# Side-chain swaps in a minibinder against an Immunity protein 30 domain

The target is an Immunity protein 30 domain-containing protein from the Terrabacteria group.

Target sequence: MSLLIEAMSKMLRIEDEGQRTEAEHYFIEILTFSTFDEIVAMLDKGLTEDWLGLPVWARNQAFRLACLLAPKNSQIRRRAAADLRCFGPDWDGEVQRLEEEAQELEKINQSQSLYQVR

Starting binder sequence: GKKVRVSLSAEFKFDPDAINSPSGGRVIDKTTFHVIEEESGETTDVIVKSDDVKLILEAKKEALRIAREIAQ

The two are predicted to dock like this:
């Protein structure tokens, strides 16, 4: 189990406001120093049916970081867009931007894959 | 060489312009990277007053650069 998943779990189970604030600060610290793969693993665990989801502010931060850490990854952008779509029409502009970025990356990746096969 | 660590603290604020967001208006106001020389306790801070993750990662990169300079 990664430090990031442990930090998330601690933040989610603490009921005391002061201790939860400290756990949230620790979570942000670990998240900010995490790799793309660690962030995706945390997000994947947060999608399980038996596990109440990561708070929206934390999910949003994690997706933003993951997209920046993996500038050529179209799938993470589509995941981020799908997550944002759940929060209503005020986010439709950002959703569209992410989906357009993903589509463009998919075109480039297909083009480069064909070149490399040659 | 010197032992140096980098830690982070964050402060949240309530943003009324974000009240209709899923966070209910809670956003990161400030991120501080603390570059700490272990034996002396001397600290250099790199501060970003924004929730823009691009700026936060640039500040992280600067903090790590400072840490490498101190550690050599």
């Amino acid at each position: 189990m990664s430090l990031l998943i442990e930090a998330m779990s601690k933040m989610l189970r603490i009921e005391d406001e002061g201790q939860r604030t400290e756990a949230e600060h620790y979570f942000i610290e670990i998240l900010t120093f995490s790799t793309f793969d660690e962030i995706v693993a945390m997000l994947d665990k947060g999608l399980t049916e038996d596990w109440l989801g990561l708070p929206v502010w934390a999910r949003n931060q994690a997706f933003r970081l993951a997209c920046l850490l993996a500038p050529k990854n179209s799938q993470i952008r589509r995941r981020a867009a799908a997550d944002l779509r759940c929060f209503g029409p005020d986010w439709d502009g950002e959703v569209q931007r992410l989906e357009e970025e993903a589509q463009e990356l998919e075109k480039i990746n297909q083009s480069q894959s064909l070149y490399q096969v040659r | 060489g010197k032992k140096v660590r980098v830690s982070l603290s964050a402060e949240f604020k309530f943003d009324p312009d974000a009240i209709n967001s899923p966070s209910g208006g809670r956003v990161i106001d400030k991120t501080t990277f603390h570059v700490i020389e272990e034996e002396s306790g001397e600290t250099t801070d790199v501060i970003v007053k924004s929730d823009d993750v691009k700026l936060i990662l640039e500040a992280k990169k600067e903090a790590l650069r400072i840490a490498r300079e101190i550690a050599q």

All structures and outcomes here are computed predictions, not experimental measurements.

## Step 1: p.Arg26Val

Versus the parent sequence, here the starting design, p.Arg26Val is predicted to bind worse. Arg26, on the binder's second strand, forms a salt bridge with target Glu24. Valine is short and uncharged, and only grazes target Trp57. Losing the charge pair probably explains the decline, and arginine stays.

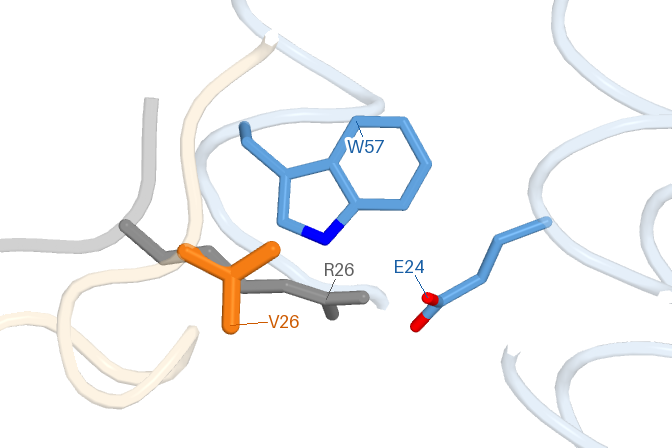
The p.Arg26Val swap beside target Glu24 and Trp57, with the old side chain in gray, the new one in orange and target residues in blue. Only one of the repeated predictions is pictured each time, with dashes for its possible hydrogen bonds; some don't hold up in repeat predictions, and the text doesn't count them.

## Step 2: p.Ala10Ile

With p.Ala10Ile, the design is likely a poorer binder than the parent sequence. Ala10, on the first strand, makes a backbone hydrogen bond to target His25. Isoleucine keeps that bond and adds contact with target Ile28, so the contacts do not explain the loss. Alanine stays.

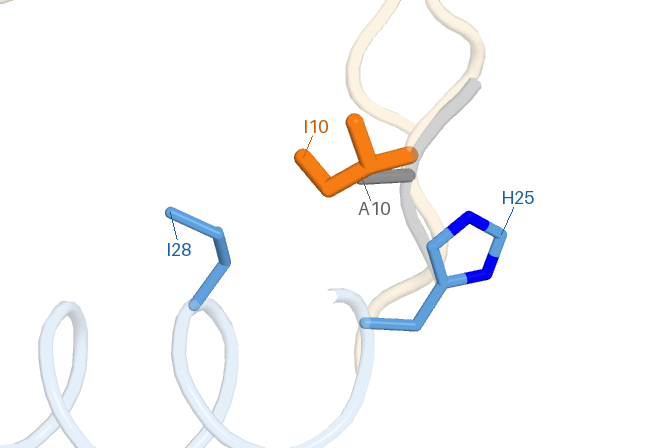
The p.Ala10Ile swap with target His25 and Ile28.

## Step 3: p.Ser23Thr

Predicted affinity for the target improves after p.Ser23Thr. In this binder loop, serine and threonine both just brush target Val56 and Trp57. Elsewhere, binder Leu57 gains contact with target Leu69, while binder Ala10 loses its hydrogen bond to target His25. Threonine's extra methyl group may act indirectly, by restricting the loop's shape. Thr23 enters the parent sequence.

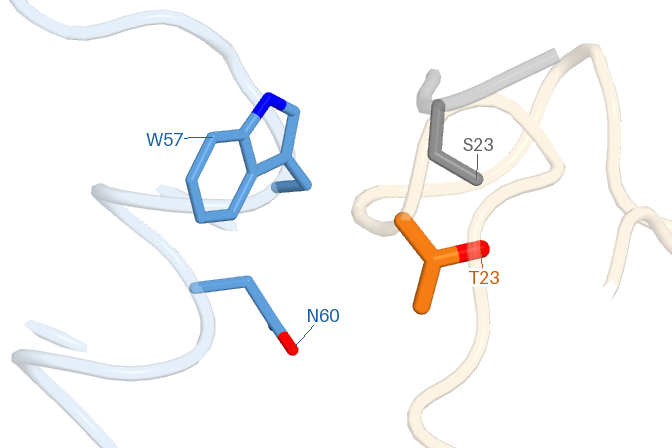
The p.Ser23Thr swap with target Trp57 and Asn60.

## Step 4: p.Arg26Lys

Against the parent sequence, the p.Arg26Lys variant wins on predicted affinity. Arginine at this point both pairs with target Glu24 and rests against target Trp57, and lysine does the same. Unlike valine, it retains a positive charge on a long, flexible chain, although the contacts do not show why it surpasses arginine. Lys26 is carried forward.

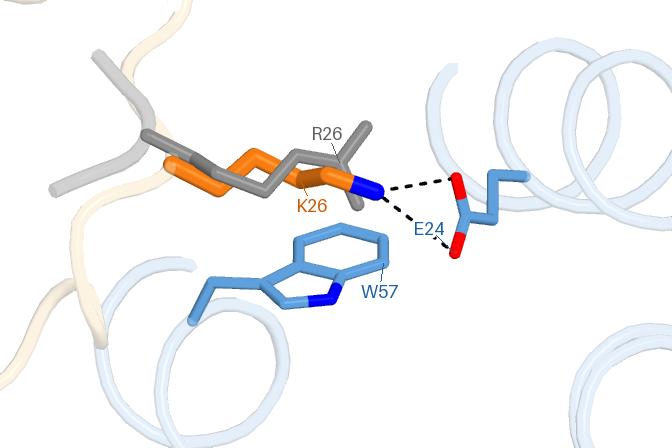
The p.Arg26Lys swap with target Glu24 and Trp57.

## Step 5: p.Thr23Tyr

Under p.Thr23Tyr, the interface is expected to become weaker. Binder Thr23 only skims target Val56, Trp57 and Asn60. Tyrosine lies against Trp57 and Asn60 and hydrogen-bonds to the latter, and binder Ala10 regains its bond to target His25. These additions bring no net benefit, perhaps because the loop accommodates a large ring poorly. Threonine stays.

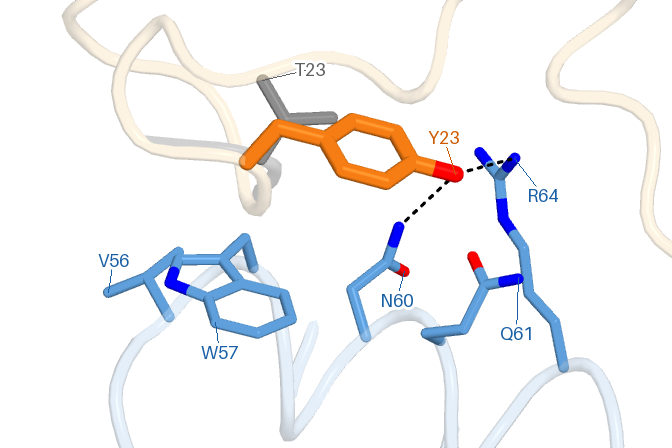
The p.Thr23Tyr swap with target Val56, Trp57, Asn60, Gln61 and Arg64.

## Step 6: p.Pro22Phe

The modelled affinity conferred by p.Pro22Phe trails that of the parent sequence. Pro22, in the same binder loop, nestles against target Asn60, Leu84, Phe87 and Trp91. Phenylalanine keeps Phe87 and reaches Val56 but gives up the rest, while binder Ala10 gains contacts with target His25 and Ile28. Proline's compact ring and constrained backbone seem to suit this largely hydrophobic patch better, and it stays.

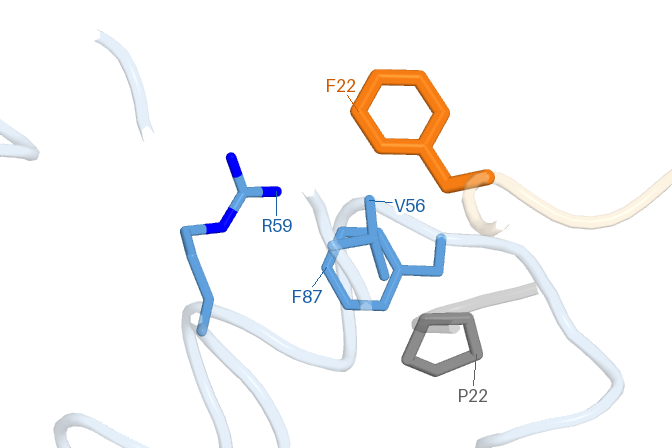
The p.Pro22Phe swap with target Val56, Arg59 and Phe87, the old binder superimposed on the new pose.

## Step 7: p.Thr23Ile

Versus the parent sequence, p.Thr23Ile is predicted to bind worse. Isoleucine is branched like threonine, but is larger and has no hydroxyl. It replaces light contact with firmer packing against target Trp57, and binder Ala10 and Phe12 also gain contacts. As with tyrosine, closer packing does not help, which suggests a preference for a small residue. Threonine stays.

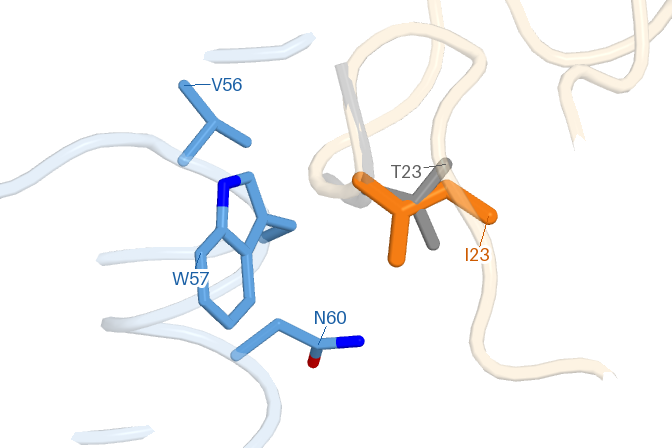
The p.Thr23Ile swap with target Val56, Trp57 and Asn60.

## Step 8: p.Leu8Lys

With p.Leu8Lys, the design is likely a far poorer binder than the parent sequence. Leu8, on the first strand, makes a backbone hydrogen bond to target Glu29 and sits against Glu29, Thr32 and Phe33. The variant cannot be placed reliably on the target, so its contacts are unknown. Lysine may fail to replace leucine's nonpolar packing while offering nothing in return. Leucine stays.

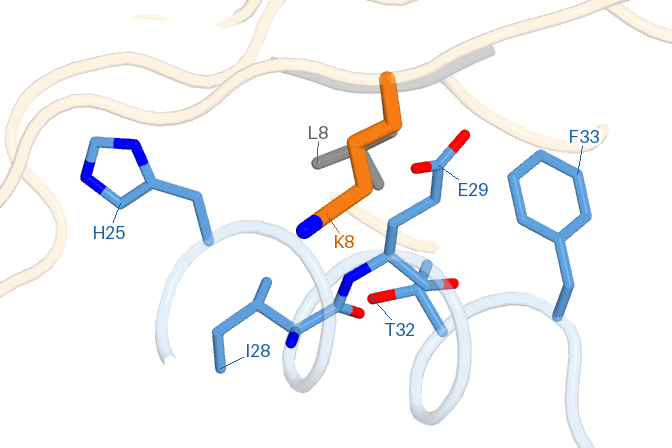
The p.Leu8Lys variant superimposed on the earlier design's pose, with target His25, Ile28, Glu29, Thr32 and Phe33.

## Step 9: p.Val53Trp + p.Ile56Ser

Predicted affinity improves after p.Val53Trp + p.Ile56Ser. Both positions lie in the binder's helix. Val53 contacts target Arg64 and Leu65. Tryptophan keeps these, extends to Leu31 and Thr32, and hydrogen-bonds with Gln61, including its backbone. An indole ring suits such a mixed site because it combines a broad nonpolar face with a hydrogen-bond donor.

Binder Ile56 lightly touches target Thr32 and Gln61, whereas serine makes no lasting contact. Elsewhere, binder Asp51 gains a hydrogen bond to target Gln61, binder Ala10 and Phe12 gain contacts, and binder Lys60 stops packing against target Thr32. This step alone cannot divide the credit between the swaps, and both are carried forward.

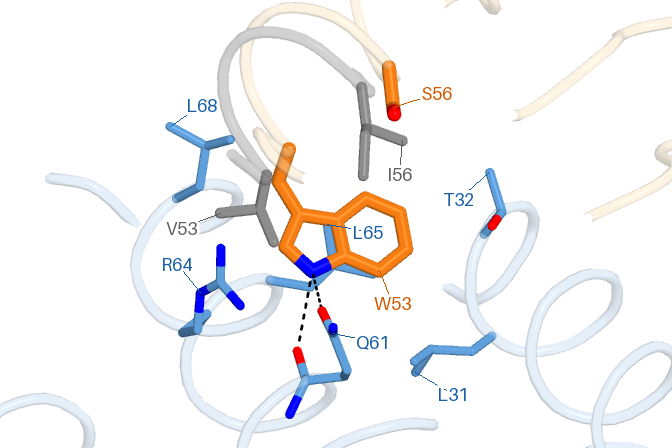
The p.Val53Trp + p.Ile56Ser swaps with target Leu31, Thr32, Gln61, Arg64, Leu65 and Leu68.

## Step 10: p.Ala10Pro

Against the parent sequence, the p.Ala10Pro variant wins on predicted affinity. Alanine here touches target Ile28 and makes its backbone hydrogen bond to target His25. Proline, which has no backbone NH, lacks that bond and instead lays its ring against both residues. Binder Phe12 loses contact with target Glu24. A compact, rigid ring may fit this surface well enough to outweigh the losses. Pro10 is kept.

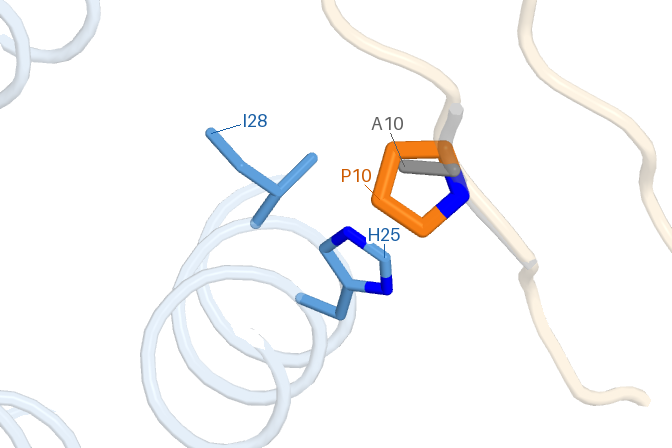
The p.Ala10Pro swap with target His25 and Ile28.

## Step 11: p.Ser56Ile

Under p.Ser56Ile, the interface is expected to become stronger. Where serine has no stable contact, the restored isoleucine grazes target Thr32. Binder Val6 gains contact with target Phe33 and binder Ile28 with target Gln61, while binder Pro22 loses target Asn60. Isoleucine may help by supporting the binder's own helix and core. The reversal also points to Trp53 as the source of the gain in step 9. Ile56 is carried forward.

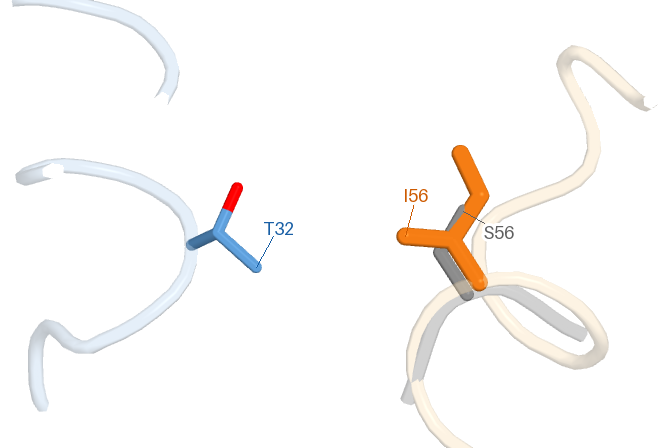
The p.Ser56Ile swap with target Thr32.

## Step 12: p.Pro22Gln

The modelled affinity conferred by p.Pro22Gln trails that of the parent sequence. Of proline's target partners, Leu84, Phe87 and Trp91, glutamine retains only Phe87. Binder Asn20 reaches target Asp90, but binder Ile28 parts from target Gln61. A flexible polar chain appears to be a poor substitute for the ring on this hydrophobic patch. Proline stays.

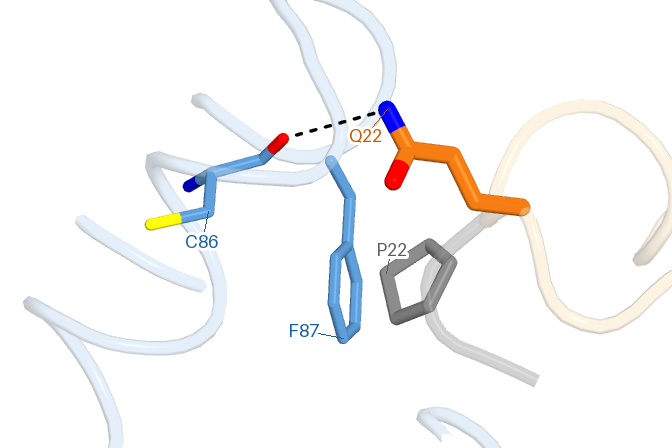
The p.Pro22Gln swap with target Cys86 and Phe87, the old binder superimposed on the new pose.

## Step 13: p.Pro10Val + p.Thr23Asn

Versus the parent sequence, p.Pro10Val + p.Thr23Asn is predicted to bind worse. Valine touches target His25 and Ile28 as proline does, and asparagine settles against target Trp57 more closely than threonine. Binder Pro22 regains target Asn60, while binder Ile28 loses target Gln61. The pair alone does not reveal which swap is responsible, and neither is kept.

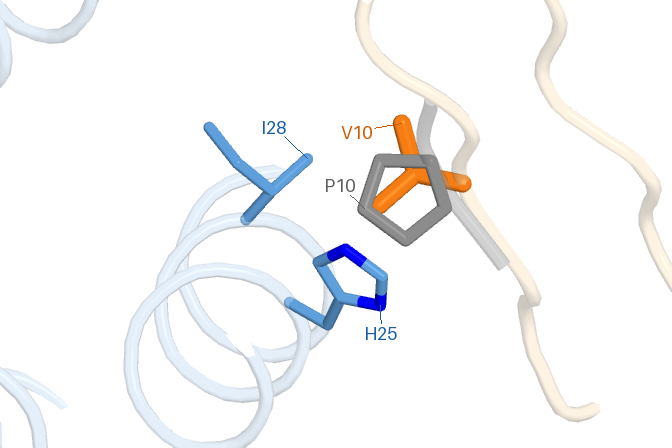
The p.Pro10Val swap with target His25 and Ile28.

## Step 14: p.Leu8Arg

With p.Leu8Arg, the binder is likely on par with the parent sequence. Arginine gives up leucine's backbone hydrogen bond to target Glu29 and its contact with target Phe33. It still lies along target Glu29 and Thr32, reaches target Ile28 and hydrogen-bonds to Thr32, which may balance the losses. Positive charge alone therefore cannot explain the result with lysine. With no clear gain, leucine stays.

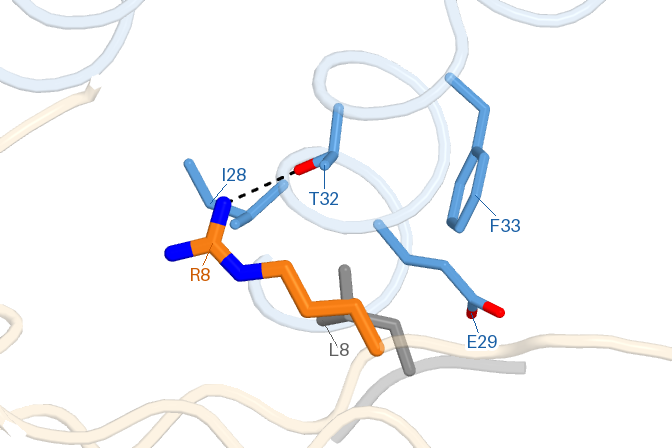
The p.Leu8Arg swap with target Ile28, Glu29, Thr32 and Phe33.

## Step 15: p.Pro22Val

Predicted affinity is reduced after p.Pro22Val. Valine keeps target Phe87 and Trp91, adds Val56 and Asn60, and forms a backbone-to-backbone hydrogen bond with target Trp57. Binder Phe12, Asn20 and Ser21 also gain contacts, though binder Ile28 loses target Gln61. Like phenylalanine and glutamine, however, valine misses target Leu84 and lacks proline's backbone constraint. Either could account for the decline, and proline stays.

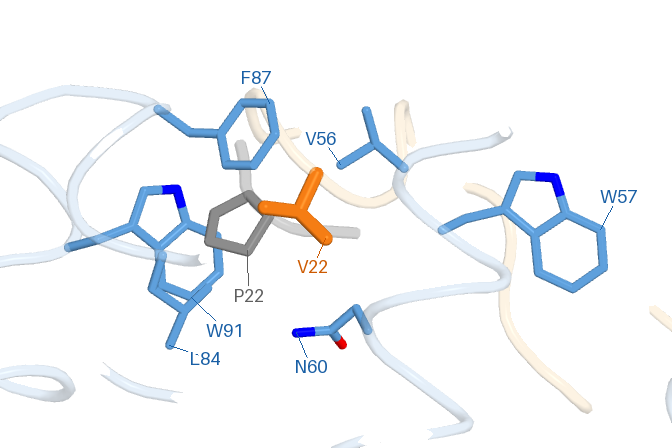
The p.Pro22Val swap with target Val56, Trp57, Asn60, Leu84, Phe87 and Trp91.

## Step 16: p.Thr23Asn

Against the parent sequence, the p.Thr23Asn variant loses on predicted affinity. Asparagine again rests against target Trp57. Binder Asn20 gains a backbone hydrogen bond to target Trp91 and binder Pro22 touches target Asn60, while binder Ile28 loses target Gln61. Polar and nonpolar replacements alike fall short of threonine, so size and shape may matter more than polarity. Threonine stays.

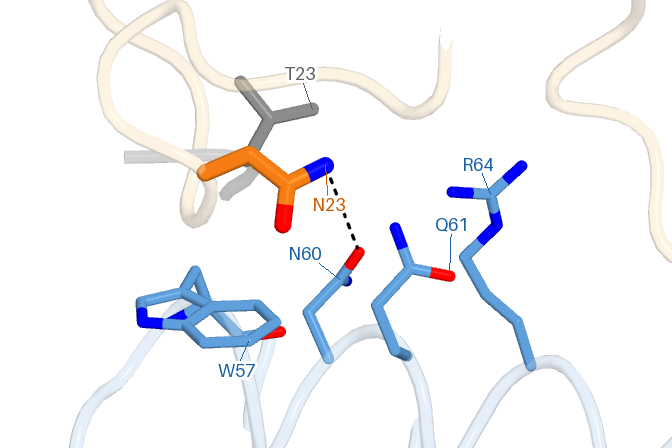
The p.Thr23Asn swap with target Trp57, Asn60, Gln61 and Arg64.

## Step 17: p.Lys26Trp

Under p.Lys26Trp, the interface is expected to become weaker. Tryptophan keeps neither lysine's salt bridge to target Glu24 nor its contact with target Trp57, and finds no lasting partner. Binder Ile28 also separates from target Ile28. Together with the valine result, this suggests that the position needs a positive charge. Lysine stays.

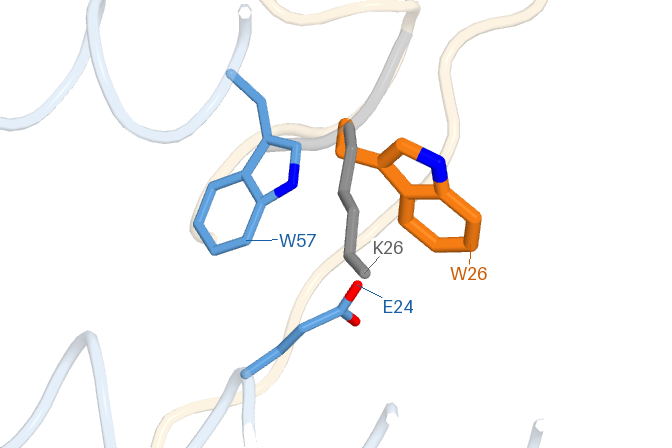
The p.Lys26Trp swap with target Glu24 and Trp57.

## Step 18: p.Pro10Val

The modelled affinity conferred by p.Pro10Val trails that of the parent sequence. Valine preserves the contacts with target His25 and Ile28, and binder Phe12 and Pro22 gain some. However, binder Leu8 loses its backbone hydrogen bond to target Glu29, and binder Ile28 loses target Gln61. Proline may hold the strand in a more favorable shape, and it stays. Each swap from step 13 is thus unfavorable on its own.

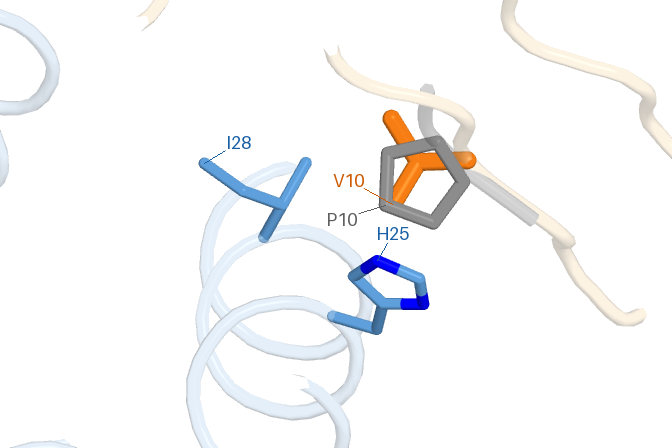
The p.Pro10Val swap with target His25 and Ile28.

## The final design

The best design is the one reached in step 11, which differs from the start by p.Ala10Pro + p.Ser23Thr + p.Arg26Lys + p.Val53Trp. It is predicted to bind far better than the starting design, and its interface is modelled with confidence.

Final binder sequence: GKKVRVSLSPEFKFDPDAINSPTGGKVIDKTTFHVIEEESGETTDVIVKSDDWKLILEAKKEALRIAREIAQ

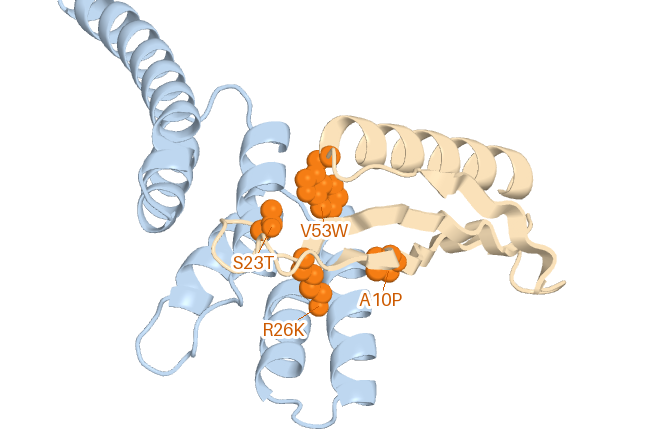
The whole final complex, with the target in pale blue, the binder in pale orange and side chains that differ from the start as orange spheres.

## What this target wants from a binder

The predictions favor broad nonpolar coverage of the target's helices, supported by a few well-placed polar contacts. In the binder's helix, they favor tryptophan at 53, which meets target Thr32, Arg64 and Leu65 and hydrogen-bonds to Gln61, with isoleucine rather than serine at 56. Binder Lys54 and Leu57 cover target Leu68, and binder Lys60 bonds to the backbone of target Thr32, although these positions are not varied here.

On the strands, the predictions favor proline at 10 against target His25 and Ile28, and a positive residue at 26, preferably lysine, opposite target Glu24. Position 8 takes leucine or arginine beside target Glu29 and Thr32. Binder Val6, Phe12, Ile28 and Phe33, also untested, supply further hydrophobic contact. In the loop, proline is favored at 22 against target Leu84, Phe87 and Trp91, followed by a lightly touching threonine at 23.

The predictions argue against lysine at 8, valine or isoleucine at 10, replacing Pro22, enlarging residue 23 beyond threonine and removing the charge at 26. Added contacts alone are a poor guide, since several swaps make more of them and still lower the predicted affinity.